# Mutating a nanobody against a glycosyltransferase

The starting design is a 121-residue nanobody that sits with its CDR2 along a strand of its target, a TIGR04282 family arsenosugar biosynthesis glycosyltransferase from a Cyclobacteriaceae bacterium. All structures and binding effects here are computed, not measured.

Target: MRNTLIVFARKPQRGKVKTRLANTIGIEKAFSTYKQLLNNTLEIAKKAQAQLKVYWSESTNYTDGVIQKGNDLGERMYNAFVSELNGESKVCLLGSDVPYITVEIIDKSFEHLGTNDIVFGPSKDGGYYLVALKTNPPSELFLNKKWSHDKVLEEALEVCKRNNLKVHLMQTLLDIDTKEDYEEWTRS

Starting binder: QVQLVETGGGSVQAGDSLTLSCAASERSYSIFDVGWYRQVPGKEREPVAALHLKYDHTNYADSVEGRFTISRDNAKNTMYLRMSSLKPEDTAVYYCAAGFLVGVIDLGRYWGQGTQVTVSS

Numbering is sequential along each chain, with no antibody scheme. The binder's H52, H57 and N59 in CDR2, along with D33 in CDR1, hydrogen bond to the target backbone between V167 and T172. Binder Y55 rests on a target helix, F32 leans on target K124, and framework residues D62 and E65 form salt bridges with target K166. Each mutant is built on the best design so far, the incumbent.

## H52I

The binder's H52 lies against target L169 and hydrogen bonds to the backbone of M170. Predicted binding strength for the H52I mutant seems about level with the incumbent, which stays. Isoleucine keeps the L169 contact but loses the hydrogen bond, and the pose shifts. That bond appears dispensable, perhaps because nonpolar packing can stand in for it.

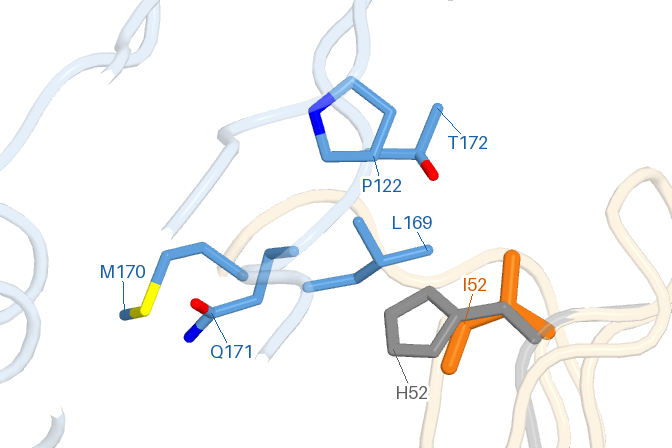
H52I near target L169 and M170, with the old side chain in gray, the new one in orange and target residues in blue. Dashes in these pictures mark polar contacts in a single prediction; the text counts only contacts that most of the models share.

## D33R

Binder D33 hydrogen bonds to the backbone of target T172. Think of D33R as a large downgrade to predicted binding. The mutant has no reliable placement on the target and is dropped. Arginine is much longer than aspartate and opposite in charge, and either difference could disrupt a close approach to the backbone.

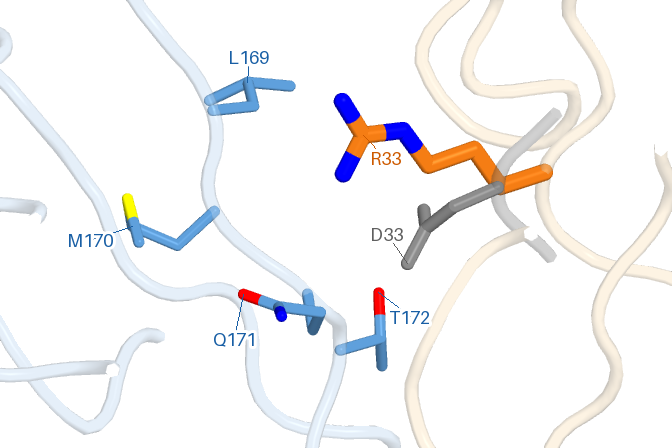
D33R beside target residues L169 through T172.

## D33Y

Tyrosine now replaces the same aspartate next to target T172. Against the incumbent, D33Y likely loses on predicted binding, and heavily. No convincing complex emerges. Since tyrosine is neutral, positive charge cannot explain both results; added bulk or loss of the short carboxylate could.

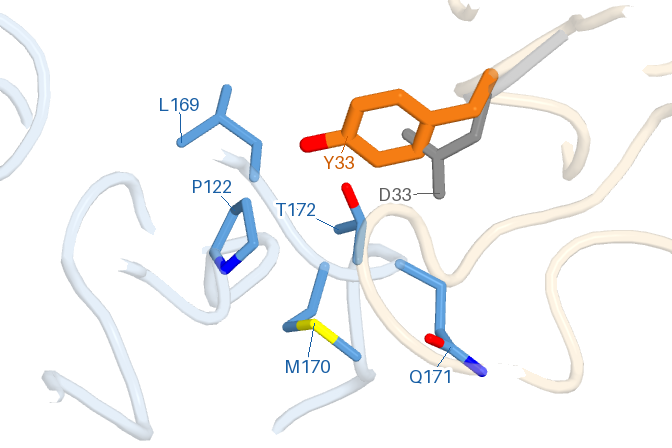
D33Y overlaid on the incumbent's pose, near target P122, M170 and T172.

## D33E, H57N and V104I

Binder D33 bonds to the backbone of target T172, while H57 bonds to that of V167 and nestles against V167 and L169. V104, in CDR3, has no lasting contact. If D33E, H57N and V104I are applied, binding is expected to fall sharply. The pose becomes uncertain, and the set is discarded. Even conservative swaps can misplace a hydrogen bond, though the blame cannot be pinned on any one mutation.

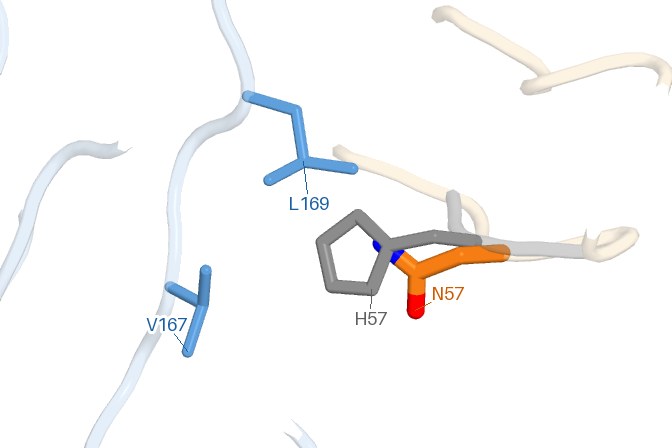
H57N overlaid on the incumbent's pose, with target V167 and L169.

## N59L

The binder's N59 hydrogen bonds to the backbone of target V167 and L169 and touches H168. N59L: a far worse binder, by prediction. It finds no dependable pose. Leucine is close to asparagine in size but cannot make side-chain hydrogen bonds, which suggests that the amide matters here.

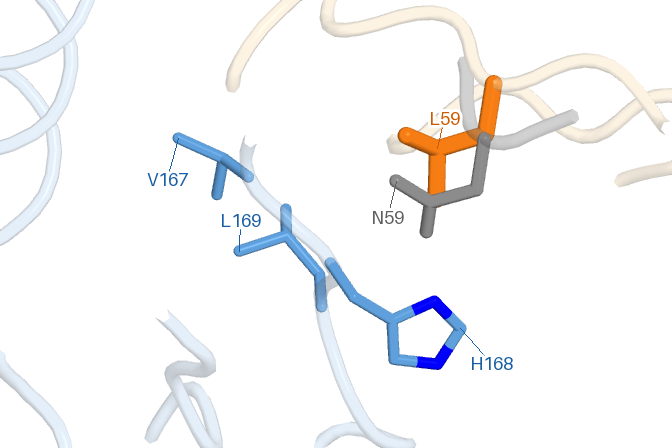
N59L alongside target V167, H168 and L169.

## Y55G

Binder Y55 covers L153, E154 and L157 on the target helix. Computed binding strength for the Y55G mutant seems far lower than for the incumbent, with no clear docking position. Glycine probably leaves the two leucines uncovered, and it may also loosen CDR2.

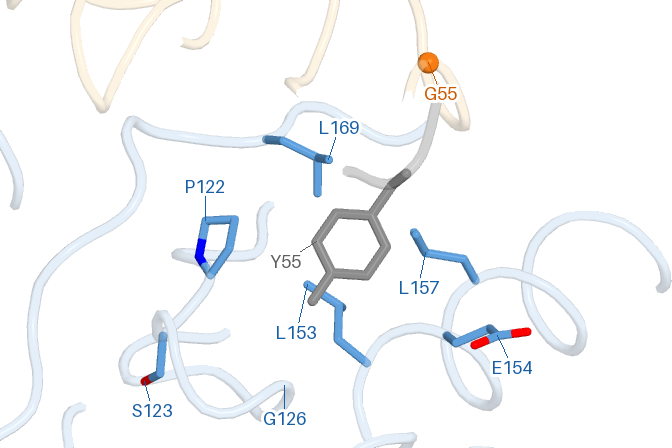
Y55G overlaid on the incumbent's pose, facing target L153, E154 and L157.

## N59R

This mutant puts arginine in place of the asparagine that bonds to target V167 and L169. Think of N59R as a severe downgrade to modelled binding. The nanobody can no longer be placed with confidence. Arginine can donate hydrogen bonds, but the strand may need asparagine's short reach and its ability to both donate and accept.

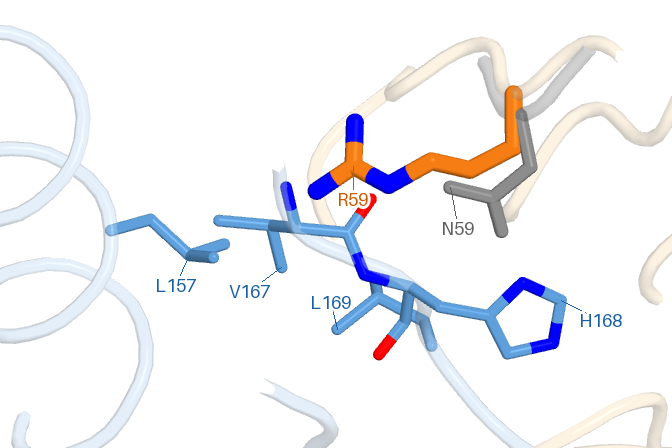
N59R overlaid on the incumbent's pose, near target V167, H168 and L169.

## H52M, H57V and G103Y

Binder H52 and H57 both touch target L169 and bond to the backbone of M170 and V167, respectively. G103, in CDR3, has no regular partner. Against the incumbent, the trio of H52M, H57V and G103Y is predicted to lose badly on binding. No trustworthy pose results, so the starting design stays. Removing both histidines' hydrogen bonds may be too costly, but a bulky tyrosine in CDR3 could also be responsible.

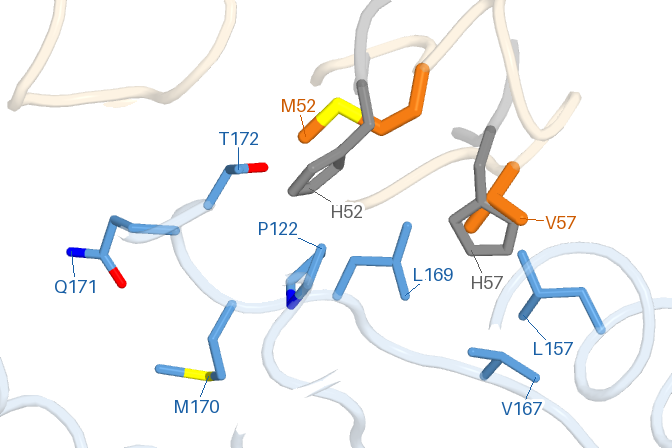
H52M and H57V with target V167, L169 and M170.

## G103S

Here the binder's G103, still without a steady contact, changes alone. If G103S is applied, predicted binding goes up, making this mutant the incumbent. Serine only grazes target E184, while binder L107 gains a contact with target Y100. Serine is less flexible than glycine, so the benefit may come from shaping CDR3.

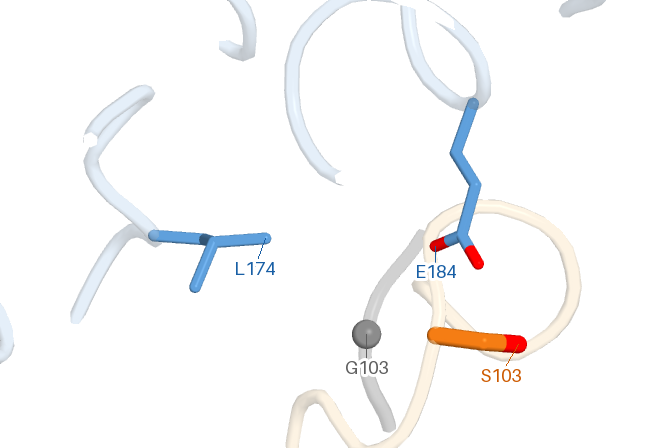
G103S near target L174 and E184.

## H52F

In the new incumbent, binder H52 rests on target L169 without its earlier hydrogen bond. H52F: a better binder in the predictions, and it is carried forward. Phenylalanine contacts both L169 and M170, although binder Y55 loses a contact with L169 and N59 loses its bond to V167. Given that isoleucine only tied in the earlier background, a broad nonpolar ring may cover this patch particularly well.

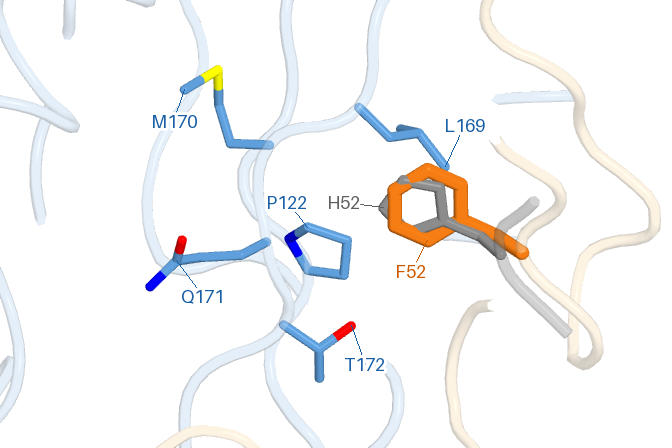
H52F with target P122, L169 and M170.

## K54R, V104P and D106K

Binder K54, in CDR2, brushes target K124, D125, G126 and D150. In CDR3, V104 sits against target E184 and D106 has no stable contact. Modelled binding strength for the K54R, V104P and D106K mutant seems higher than for the incumbent, so all three are kept.

R54 hydrogen bonds to the backbone of target K124 and D150. P104 and K106 skim target L174, with K106 also just reaching E184. Binder L107 picks up target L173, while F32 lets go of K124. Arginine's branched tip is well suited to bridging backbone groups, but the CDR3 mutations could matter as much.

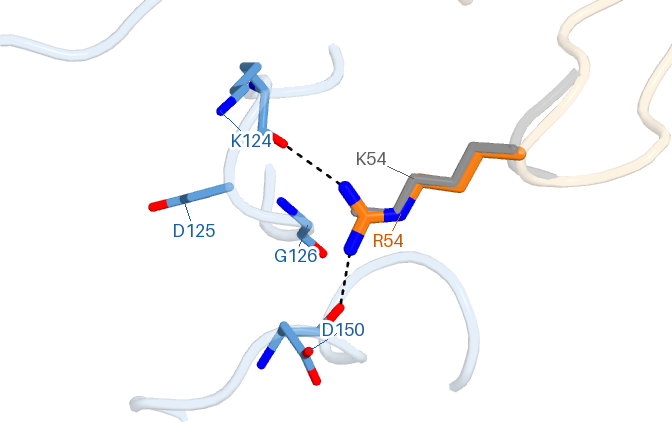
K54R among target K124, D125, G126 and D150.

## D33S, F52V and R54V

By now binder D33 makes only glancing contact with target T172. F52 covers target L169 and M170, and R54 bonds to K124 and D150. Think of D33S, F52V and R54V together as a major downgrade to expected binding. The mutant lacks a credible pose and is set aside. Valine can reproduce neither the ring's breadth nor arginine's hydrogen bonds, so several losses may be adding up.

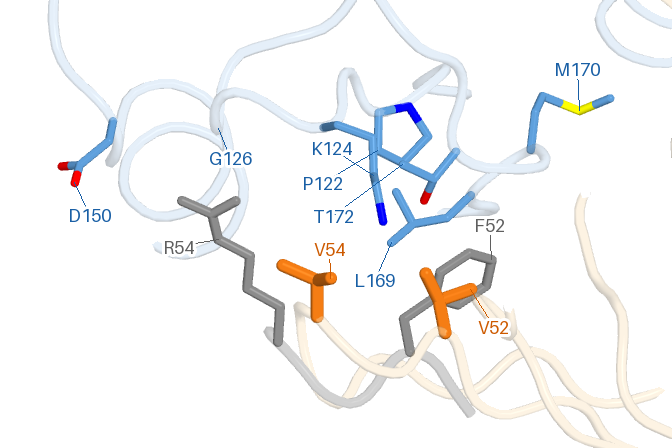
R54V and F52V with target K124, D150, L169 and M170.

## Y29S, L53P and G99L

The binder's Y29, L53 and G99 lie in CDR1, CDR2 and CDR3, and none consistently touches the target. Against the incumbent, the combination of Y29S, L53P and G99L likely wins on computed binding, and it takes over.

L99 now presses against target T172, while S29 and P53 remain without steady partners. Binder F32 regains target K124, and F52 loses M170. Leucine may fill a gap and proline may stiffen CDR2, but the three contributions cannot be separated.

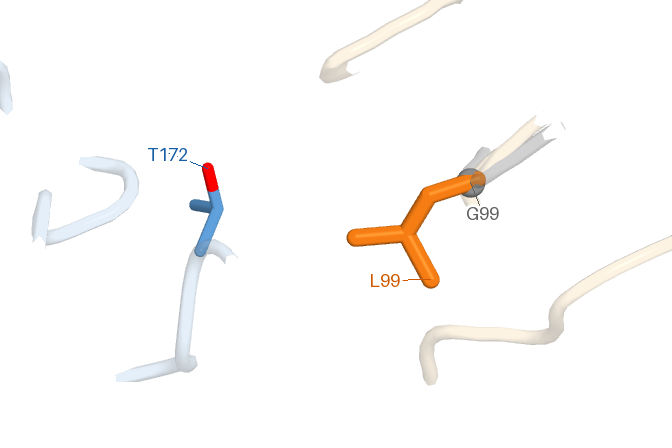
G99L next to target T172.

## F32V, Y55V and L107R

Binder F32 touches target K124 and T172, Y55 lies on the helix, and L107 in CDR3 meets target L173 and L174. If F32V, Y55V and L107R are applied, predicted binding stays roughly flat, so the incumbent remains.

V32 keeps only T172, but V55 still reaches L153, E154 and L157, suggesting that the helix can accept a smaller nonpolar partner. R107 touches L174 and forms a salt bridge with target D181, though it also approaches the like-charged K124. Elsewhere, binder D33 gains hydrogen bonds to T172 and F52 meets P122, while R54 loses its bond to D150 and I105 leaves E184. The gains and losses plausibly cancel.

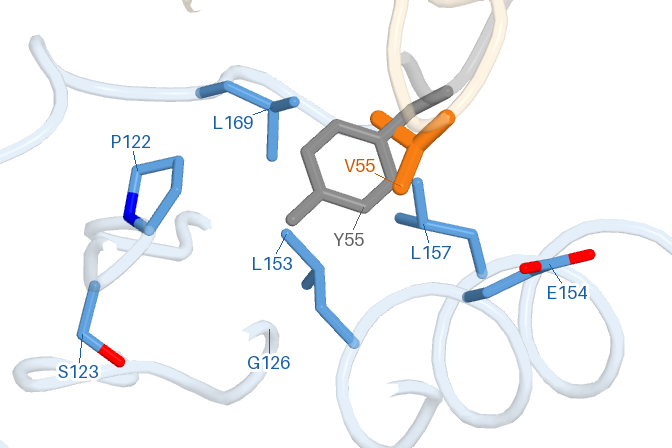
Y55V facing target L153, E154 and L157.

## Y55R

The incumbent still has Y55 against target L153, E154 and L157. Y55R: a much worse binder, as modelled. No well-defined complex forms, despite the chance of pairing with E154. Together with the glycine and valine mutants, this suggests that nonpolar cover for the leucines matters more than matching the nearby charge.

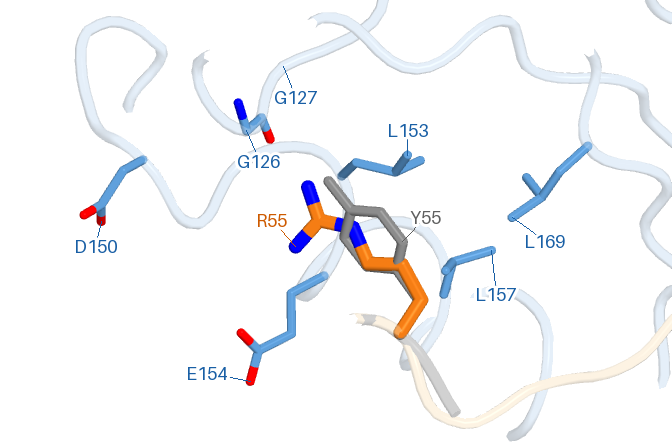
Y55R overlaid on the incumbent's pose, near target D150, L153, E154 and L157.

## L101Y

Binder L101, in CDR3, leans on target K124. Predicted binding strength for the L101Y mutant seems lower than for the incumbent, so leucine stays. Tyrosine keeps the K124 contact and binder D33 gains a hydrogen bond to T172, but L107 slips off target L173. The larger ring may nudge CDR3, though the contacts do not clearly explain the drop.

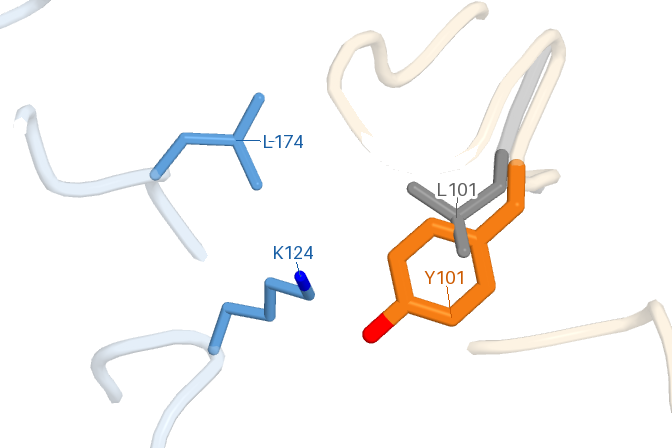
L101Y with target K124 and L174.

## F52L, H57D and L107P

Binder F52 touches target L169, H57 contacts V167 and L169 and bonds to the V167 backbone, and L107 covers L173 and L174. Against the incumbent, the F52L, H57D and L107P mutant is expected to lose on binding by a wide margin. Its placement is unresolved, and it is dropped. Lost ring packing, a negative charge beside nonpolar residues and a proline constraining CDR3 are all possible causes.

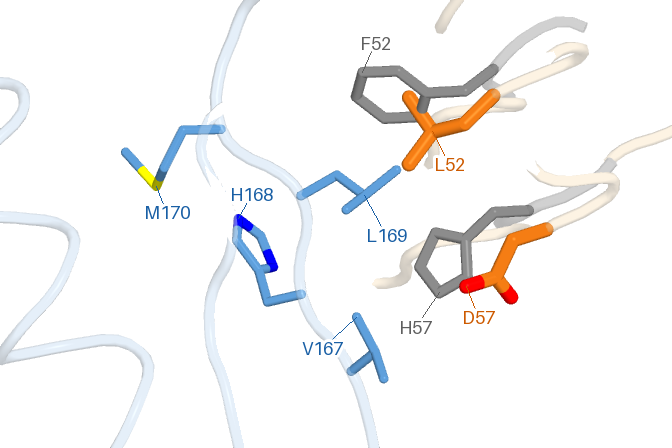
H57D and F52L overlaid on the incumbent's pose, along target V167 through M170.

## The resulting design

The best design overall carries Y29S, H52F, L53P, K54R, G99L, G103S, V104P and D106K. It is predicted to bind far better than the start, with a confidently modelled interface.

Final binder: QVQLVETGGGSVQAGDSLTLSCAASERSSSIFDVGWYRQVPGKEREPVAALFPRYDHTNYADSVEGRFTISRDNAKNTMYLRMSSLKPEDTAVYYCAALFLVSPIKLGRYWGQGTQVTVSS

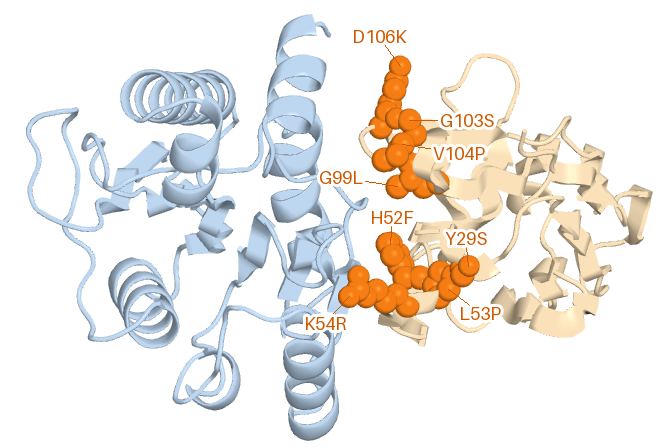
The final complex, with the target in pale blue, the binder in pale orange and side chains that differ from the start as orange spheres.

## What this target wants

The predictions favor a binder that pairs hydrogen bonds to the target backbone with nonpolar packing. Along the target's V167 to L169 strand, that means histidine at binder position 57, asparagine at 59 and a nonpolar ring at 52. Position 55 needs to cover the helix leucines, with tyrosine or possibly valine. Aspartate remains the safest choice at 33: its contact with target T172 comes and goes, yet every mutant replacing it fares far worse.

Around that core, the favored design has R54 bonding to the target's loop backbone, framework D62 and E65 meeting target T115 and K166, and nonpolar F32, L99, L101, I105 and L107 spread over target K124, T172 to L174, and E184. Most of these are not tested singly, whereas serine at 103 helps by itself despite little direct contact.

The predictions argue against bulky residues at 33, leucine or arginine at 59, glycine or arginine at 55, and tyrosine at 101. They also warn against changing several strand-facing residues at once.